The target was a CYTH domain-containing protein from an unclassified Oleiphilus, and the sequence used may represent just one domain of it.

Target sequence: MPKEIELKLSVVGESLAVLESLEACLSNQGFVLELQRKPLQNIYYDTPDKILNQHRMALRVRKKGDAFIQTLKTKGKSVSGLSERGEWEWELADNKLDISLLEGLDVWPEGMNLESLNAVFETNFVRHQVLIEWQGSEIELAFDQGEVLSKGKCLPIKEIELELMSGEVEALKSLAAVLGQAIHLKASDTSKAERGYSLLAAS

Starting nanobody (VHH) sequence: QLQLVESGGGLVQAGGSLRLSCTASGSTYAMGWFRQGPGKEREFVASIGRSSGRTYYVDSVKGRFTISRDNAKNTLYLQMNSLKSEDTAVYYCAATTTRIPRPLDHWGKGTRVTVSS

Modelled complex:
Amino acid sequence: MPKEIELKLSVVGESLAVLESLEACLSNQGFVLELQRKPLQNIYYDTPDKILNQHRMALRVRKKGDAFIQTLKTKGKSVSGLSERGEWEWELADNKLDISLLEGLDVWPEGMNLESLNAVFETNFVRHQVLIEWQGSEIELAFDQGEVLSKGKCLPIKEIELELMSGEVEALKSLAAVLGQAIHLKASDTSKAERGYSLLAAS
Amino acid sequence: QLQLVESGGGLVQAGGSLRLSCTASGSTYAMGWFRQGPGKEREFVASIGRSSGRTYYVDSVKGRFTISRDNAKNTLYLQMNSLKSEDTAVYYCAATTTRIPRPLDHWGKGTRVTVSS
Repeated sequence: MPKEIELKLSVVGESLAVLESLEACLSNQGFVLELQRKPLQNIYYDTPDKILNQHRMALRVRKKGDAFIQTLKTKGKSVSGLSERGEWEWELADNKLDISLLEGLDVWPEGMNLESLNAVFETNFVRHQVLIEWQGSEIELAFDQGEVLSKGKCLPIKEIELELMSGEVEALKSLAAVLGQAIHLKASDTSKAERGYSLLAAS
Repeated sequence: QLQLVESGGGLVQAGGSLRLSCTASGSTYAMGWFRQGPGKEREFVASIGRSSGRTYYVDSVKGRFTISRDNAKNTLYLQMNSLKSEDTAVYYCAATTTRIPRPLDHWGKGTRVTVSS
């Protein structure tokens, strides 16, 4: 099972210049880089009784330019912003959930009805990202800004994610400390999906 | 072993201009300028990427300094205009030889710039 290891940092406050501060911080550390801007639109799916959420799973279809990506994340751990989760991705031909890709997996609760999956909420945000090398590790750095949307309500998305592509978790923590000197950041164990479910429950 | 050789430093009056050059002994990816004033820590001044040509400047030099590069000559430039006494420093060229961005890790020996008031 492929695993995702990342450190999530929420941006504290209403600063409008976070991207500029991030770029300045990285330049001061001696980086020369260009963050790639990627608008991302995501639709999350679950059963009527929310079986995926009950088992700490999340299923989405993401539109990224002309590409459509189906992602399943499984139950994992998150402590002080650092998380590890199983993750599958499939490229799709269109912006529709493909149940046939899910049927071969050995992760479903007994009695799971894949045919009952329907859209439950969405997230829309812009990601600015780059792959970097820091202290011998390869890290994908992303700044996400946008919103979680459910039933006419929204919650903000404003966060930095540091994903470990290779190397040591200590490099994630070291980089987070450096970024924290320039940007007011707080470690967060709450995923975008969890925020979506909180909106859904509040309605 | 990548070598970086700075040139173009000197004495100049406040308000004047100076152009620094840095020649690399081989191909580089990212390049930049740092400076160290008397009794101060080394600080970032400006940087430039190889392919995109994207530039970044520390706020204190924006609008006065211009970084550029000539990849065919493996040479980095810093055009410094409207110089101030606080620009007095040893200026260091720095570079990487890797495509994946990392902190600049190859350094020249520096060239001294003195701005008299």

The site comprised a helical face running from E20 to Q29, the following loop from G30 to E34, and strand residues V130 to W134 plus E138. Numbering is sequential along each chain and follows no antibody scheme. All structures and binding outcomes here were computed, not measured.

In the starting model, the nanobody's third complementarity-determining region (CDR3) lay across the target's loop and strand using residues 100 to 104. Binder P101 and L104 made backbone hydrogen bonds to the target, and R102 added a salt bridge. Binder A30 and S47 rested against target V32, while binder F44, R54 and Y56 reached the helix. Each variant was built on the running best, initially this design, and compared with it.

## Variant 1: P101I

Binder P101, in CDR3, was replaced with isoleucine. The proline had rested on target L33 and shared a backbone hydrogen bond with E133. The substitution was predicted to be strongly deleterious and was dropped. No reliable binding pose emerged, so new contacts could not be assigned. Proline restricts its own backbone, and it may have held the loop in shape for that hydrogen bond.

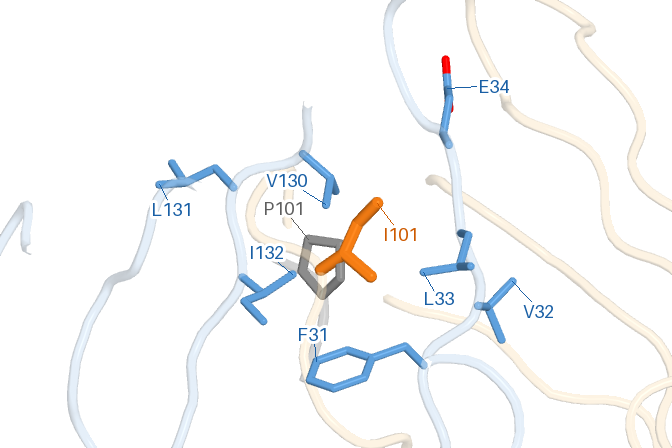
P101I near target L33 and I132, with the old side chain gray, the new one orange and target residues blue. Dashes in these pictures mark polar contacts in a single prediction; a bond that most other predictions lack is treated as absent in the text.

## Variant 2: R54Y

Tyrosine replaced binder R54, a CDR2 residue that had formed a salt bridge with target E23 and touched E34. The variant outperformed the starting design in silico and became the running best. Y54 lay against target L33 and E34 and hydrogen-bonded to the L33 backbone, while binder Y56 gained contact with E23. Ring packing and a backbone hydrogen bond probably offered more than the salt bridge had.

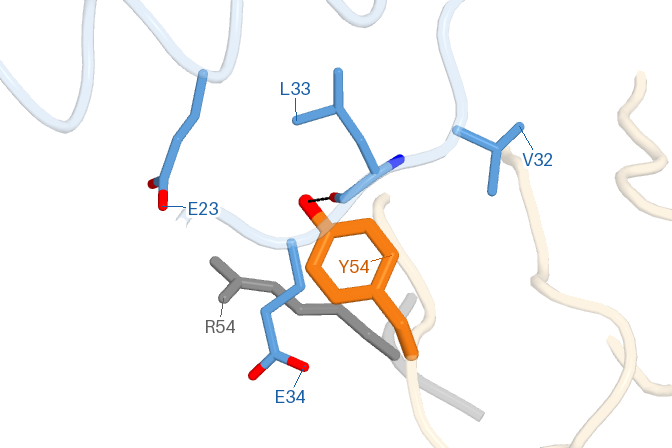
R54Y with target E23, V32, L33 and E34.

## Variant 3: P101E

Binder P101, with its contact to target L33 and backbone bond to E133, was next changed to glutamate. This variant underperformed the running best by a wide margin in silico, and proline stayed. The complex could not be modelled with confidence. A negative charge near target E133 may have been unfavorable, but uncharged isoleucine had also fared badly, making loss of the proline ring the simpler explanation.

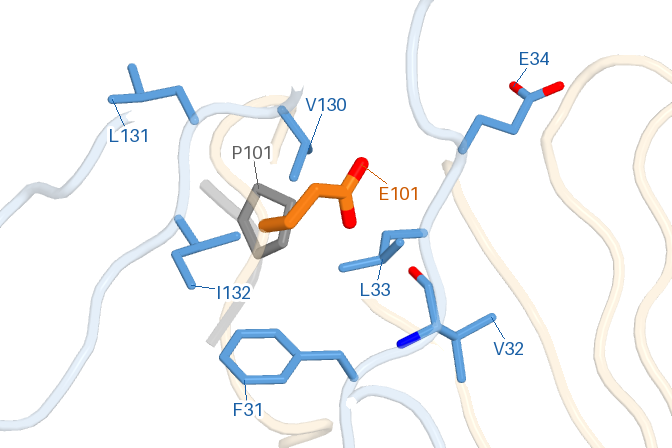
P101E beside target F31 to E34 and V130 to I132.

## Variant 4: I100R

Arginine was substituted for binder I100, which in the running best lay across target L131, I132, E133 and E138. The change was predicted to be highly deleterious and was not kept. There was no dependable pose to inspect. Although two nearby glutamates might seem to invite a positive charge, this position probably relied on nonpolar packing, to which even the carbon stems of glutamates can contribute.

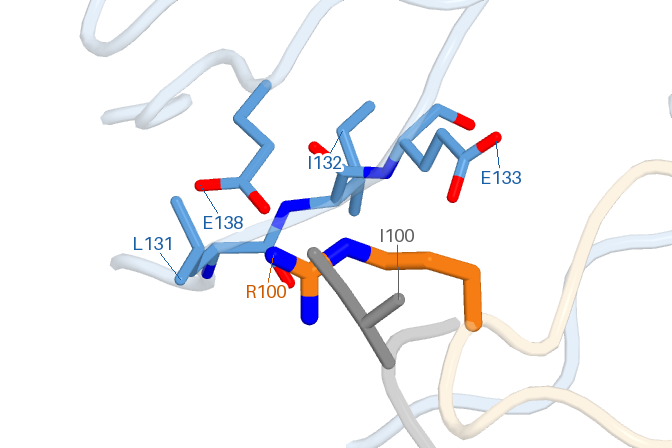
I100R laid onto the earlier design's pose, with target L131, I132, E133 and E138.

## Variant 5: Y56F

Binder Y56, at the edge of CDR2, lost its hydroxyl through a change to phenylalanine. It had touched target helix residues E23, A24 and S27 and hydrogen-bonded to the A24 backbone. The variant underperformed in silico, so tyrosine was retained. F56 still met E23 and S27 but lost both interactions with A24, suggesting that the hydroxyl helped seat the ring on the helix.

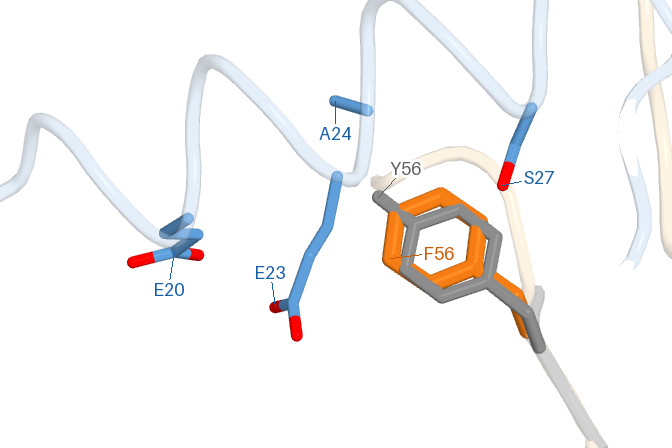
Y56F with target E20, E23, A24 and S27.

## Variant 6: A30V

Binder A30, at the end of CDR1, was enlarged to valine. Its methyl group had pressed against target V32. The substitution was predicted to be severely deleterious, and alanine remained. The nanobody could no longer be placed reliably on the target. Valine offers more hydrophobic surface, but its branches may not have fitted beside V32 or within the nanobody itself.

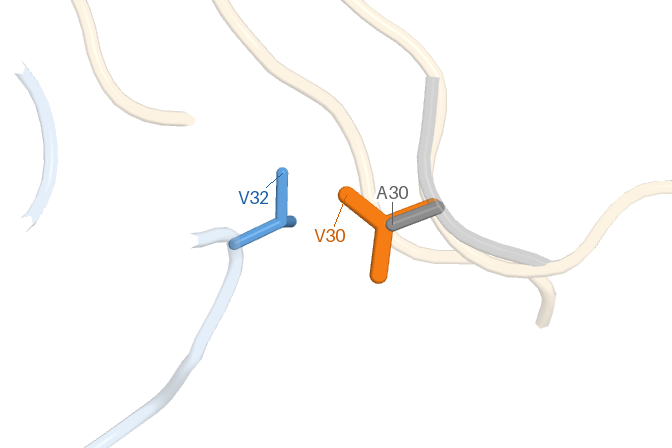
A30V superimposed on the earlier design's pose, beside target V32.

## Variant 7: G49S and S51D

Two CDR2 residues changed together, G49 to serine and S51 to aspartate. The glycine had only grazed target V32, and S51 had made no consistent target contact. The pair was predicted to be beneficial, and both entered the running best. S49 still only brushed V32 and D51 found no steady partner, so the contacts did not explain the gain. An effect on loop shape or charge was possible, but neither substitution could be credited alone.

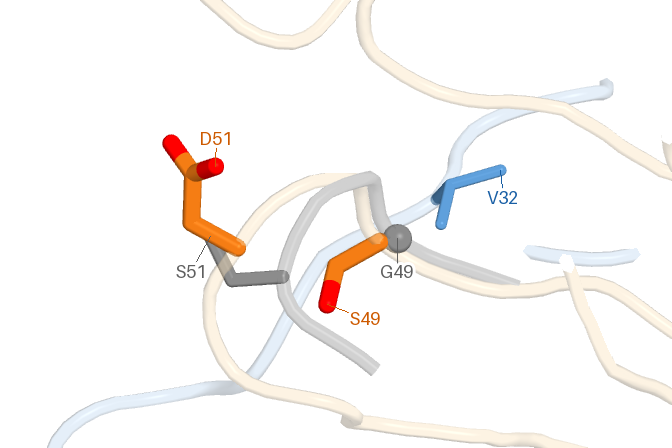
G49S and S51D with target V32.

## Variant 8: L104Y

Tyrosine took the place of binder L104, a CDR3 residue that had contacted target G30 and V32 and formed a backbone hydrogen bond with G30. The variant greatly underperformed in silico and was discarded. Y104 preserved all those interactions, and the only contact lost was between binder I100 and target E138. That hardly accounted for so large a drop, although the bigger ring may have strained the seating of CDR3.

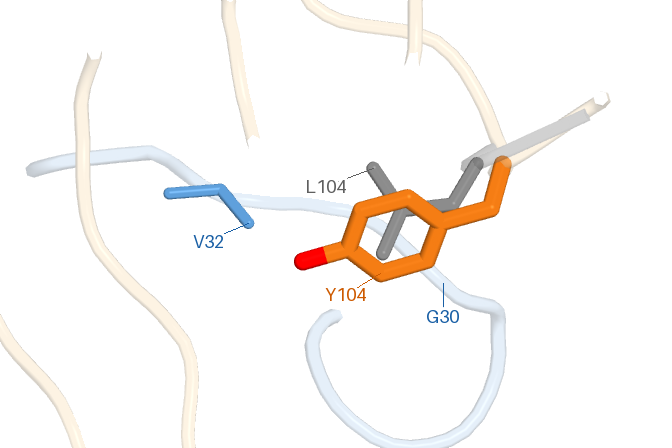
L104Y with target G30 and V32.

## Variant 9: Y54N and P101F

Binder Y54 became asparagine and P101 became phenylalanine. The tyrosine had lain on target L33 and E34 and bonded to the L33 backbone, while the proline had touched L33 and bonded to the E133 backbone. The combination was predicted to be strongly deleterious, and neither change was kept. No trustworthy pose was obtained. Given the earlier substitutions at 101, losing proline could have sufficed, leaving the effect of asparagine unknown.

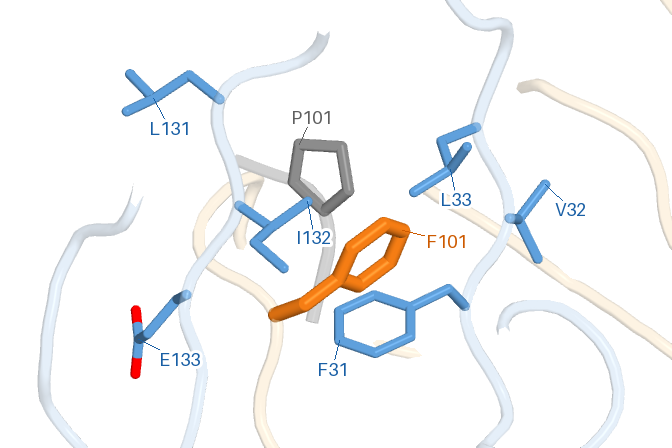
P101F laid onto the earlier design's pose, with target F31 to L33 and L131 to E133.

## Variant 10: Y54W

Tryptophan replaced binder Y54, which had combined packing against target L33 and E34 with a hydrogen bond to the L33 backbone. The variant underperformed the running best in silico, and tyrosine stayed. W54 spread across V32, L33 and E34 but lacked the hydrogen bond. Broader aromatic contact apparently did not compensate for losing a well-placed polar group.

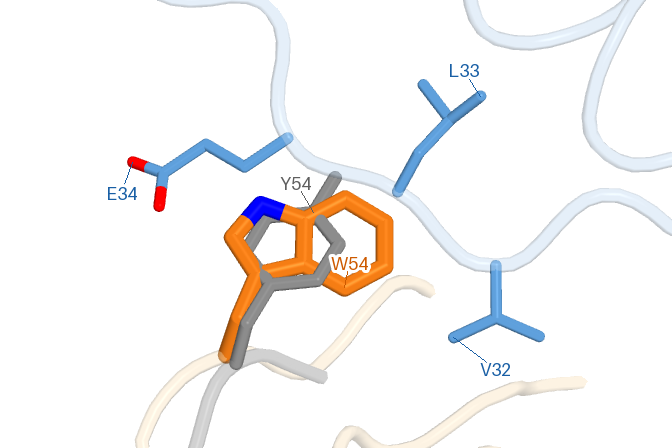
Y54W with target V32, L33 and E34.

## Variant 11: S49P

Binder S49, in marginal contact with target V32, was changed to proline. This was predicted to be deleterious, so serine was carried forward. P49 actually made fuller contact with V32, and the contacts alone therefore gave no reason for the decline. Proline may have distorted the CDR2 backbone, since it restricts rotation and lacks the amide hydrogen that glycine and serine both provide.

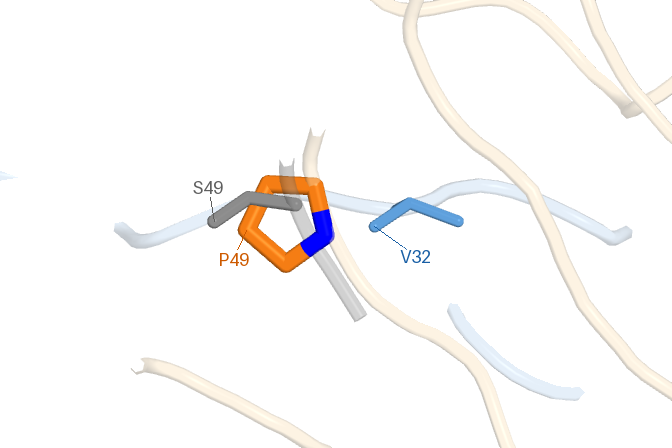
S49P beside target V32.

## Variant 12: P103I

Isoleucine replaced binder P103, a CDR3 residue that had nestled against target F31 and W134. In silico, the variant underperformed by a large margin and was set aside. Its pose was too uncertain for contacts to be read. Proline rings often pack well against aromatic side chains, and isoleucine probably sacrificed both that fit and a constraint on the loop.

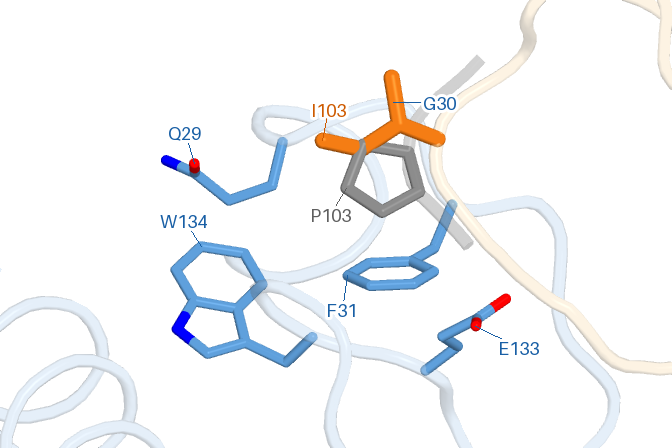
P103I with target Q29 to F31, E133 and W134.

## Variant 13: I100M

Binder I100, spanning target L131, I132, E133 and E138, was exchanged for methionine. The variant outperformed the running best in silico and replaced it. M100 touched the same residues, while binder Y54 gained contact with target V32. Unlike arginine, methionine kept the position nonpolar. Its flexibility may have let the interface settle differently in this background, though its own contacts showed no clear advantage.

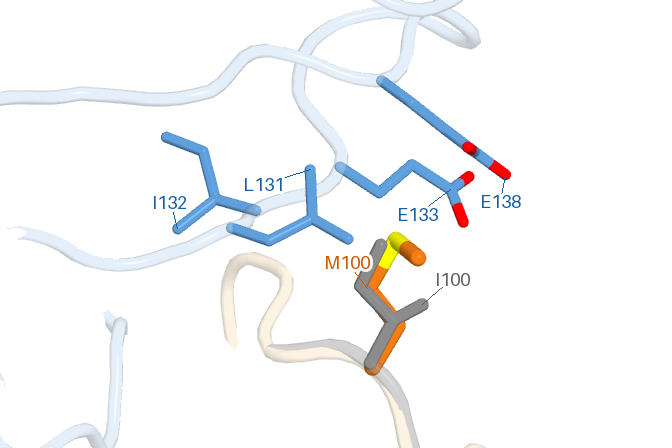
I100M with target L131, I132, E133 and E138.

## Variant 14: S47G

Binder S47, just before CDR2, was trimmed to glycine. The serine had leaned on target V32. The substitution was predicted to be beneficial and joined the running best. G47 scarcely reached V32, and binder L104 lost packing against target G30 while keeping its backbone bond. Reduced contact did not itself explain the gain, but removing a hydroxyl beside nonpolar V32 may have eased crowding or the cost of burying a polar group.

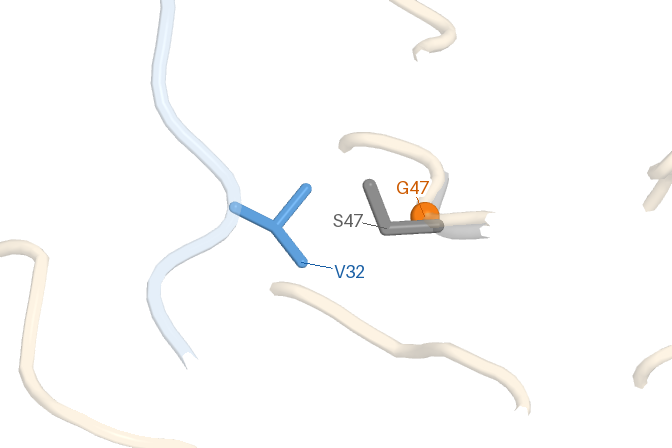
S47G beside target V32.

## Variant 15: M100I

With G47 now present, binder M100 was returned to isoleucine. The methionine had covered target L131, I132, E133 and E138. The reversal was predicted to be neutral, and the running best kept methionine. I100 retained all but the E138 contact. Methionine's earlier advantage thus seemed to depend on the surrounding sequence, and either nonpolar residue appeared adequate here.

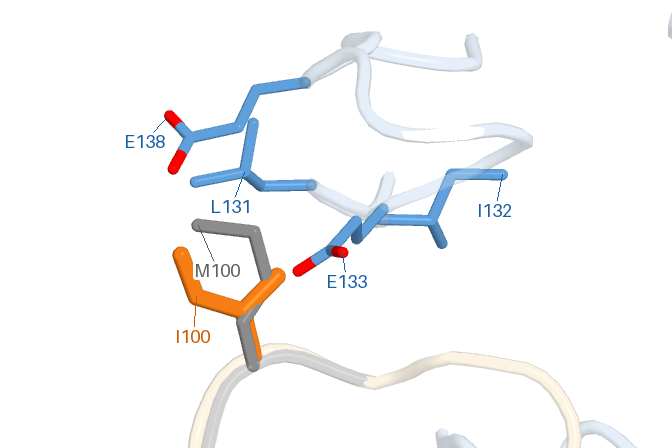
M100I with target L131, I132, E133 and E138.

## Variant 16: Y54R

Binder Y54 was changed back to arginine. By now the tyrosine lay along target V32, L33 and E34, still bonded to the L33 backbone. The variant underperformed in silico and was not adopted. R54 touched E34 and formed a salt bridge with it, while binder Y56 shifted from target S27 toward V32 and L33. As with tryptophan, losing the hydrogen bond to L33 was a likely cost.

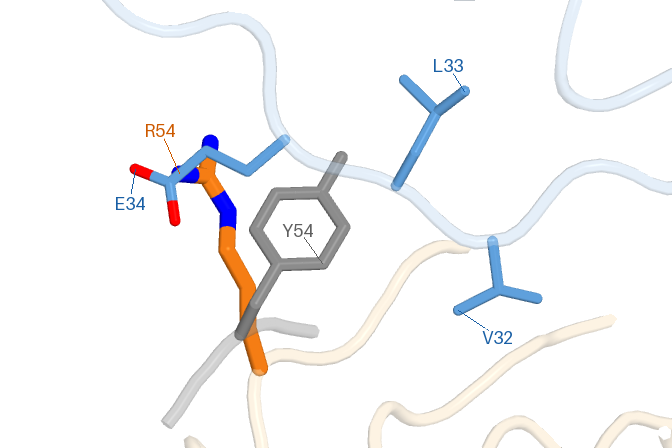
Y54R with target V32, L33 and E34.

## Variant 17: G47P and R102V

Proline replaced binder G47, which had only skimmed target V32, and valine replaced binder R102, which had lain against target E133 in a salt bridge. Together they were predicted to be highly deleterious, and both were dropped. Modelling gave no convincing pose. Valine could not supply the salt bridge, and proline may have disrupted the strand leading into CDR2, but their effects could not be separated.

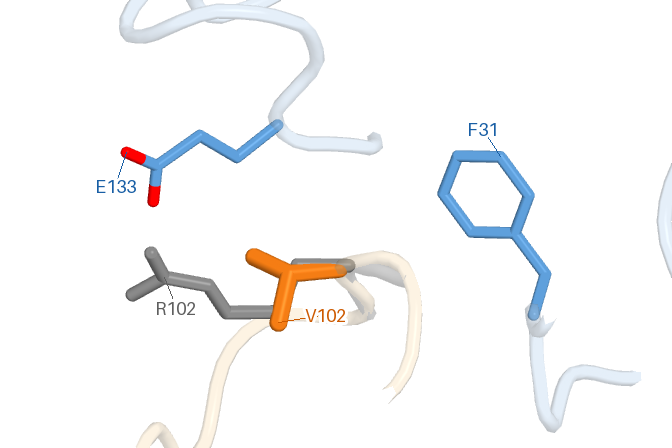
R102V with target F31 and E133.

## Variant 18: I48F and P103H

Binder I48 became phenylalanine and P103 became histidine. The isoleucine had made only glancing contact with target V32, whereas the proline had fitted against G30, F31 and W134. The variant greatly underperformed in silico, leaving the running best unchanged. Its binding position remained unresolved. Loss of P103 was a plausible cause, given the P103I result, although added bulk at 48 could also have disturbed the nanobody.

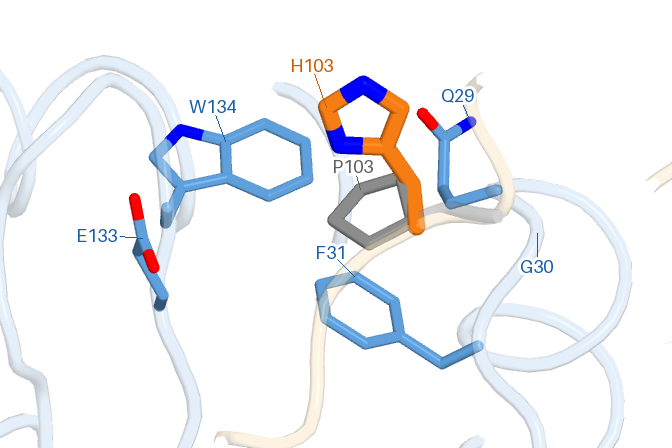
P103H with target Q29 to F31, E133 and W134.

## The resulting design and its interface

The best design overall carried S47G, G49S, S51D, R54Y and I100M. It far outperformed the starting nanobody in silico, and its interface was predicted with confidence.

Final sequence: QLQLVESGGGLVQAGGSLRLSCTASGSTYAMGWFRQGPGKEREFVAGISRDSGYTYYVDSVKGRFTISRDNAKNTLYLQMNSLKSEDTAVYYCAATTTRMPRPLDHWGKGTRVTVSS

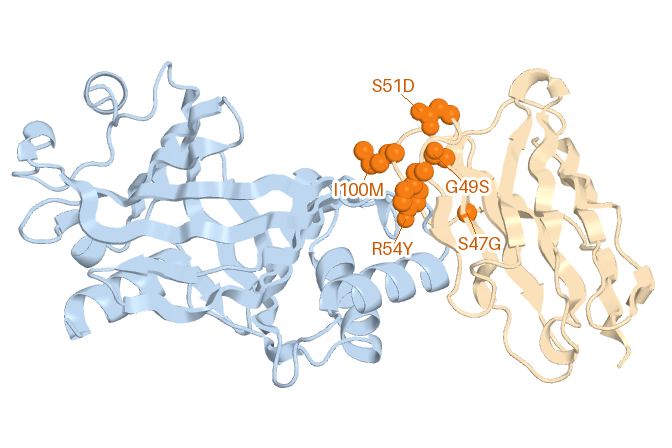
The whole final complex, with the target pale blue, the binder pale orange and side chains that differ from the start as orange spheres.

The predictions favored a proline-shaped CDR3 making backbone hydrogen bonds to target G30 and E133. Its preferred residues were methionine or isoleucine at 100 against the strand, proline at 101 on L33, proline at 103 against F31 and W134, and leucine at 104 beside V32. Binder R102 supplied a salt bridge to E133, though it was never changed alone.

Elsewhere, they favored tyrosine at binder 54, bonded to the target L33 backbone, and tyrosine at 56 on the helix, although the latter's bond to A24 was not seen in the final model. Around target V32, small binder residues fared best: alanine at 30, glycine at 47 and serine at 49, the last introduced together with D51.

The predictions argued against replacing either CDR3 proline, putting arginine at 100, giving up the hydroxyl of Y54 or Y56, adding bulk at 30 or 104, and placing proline at 49. On the whole, they favored close fit and hydrogen bonds to the target backbone over larger side chains or extra contact alone.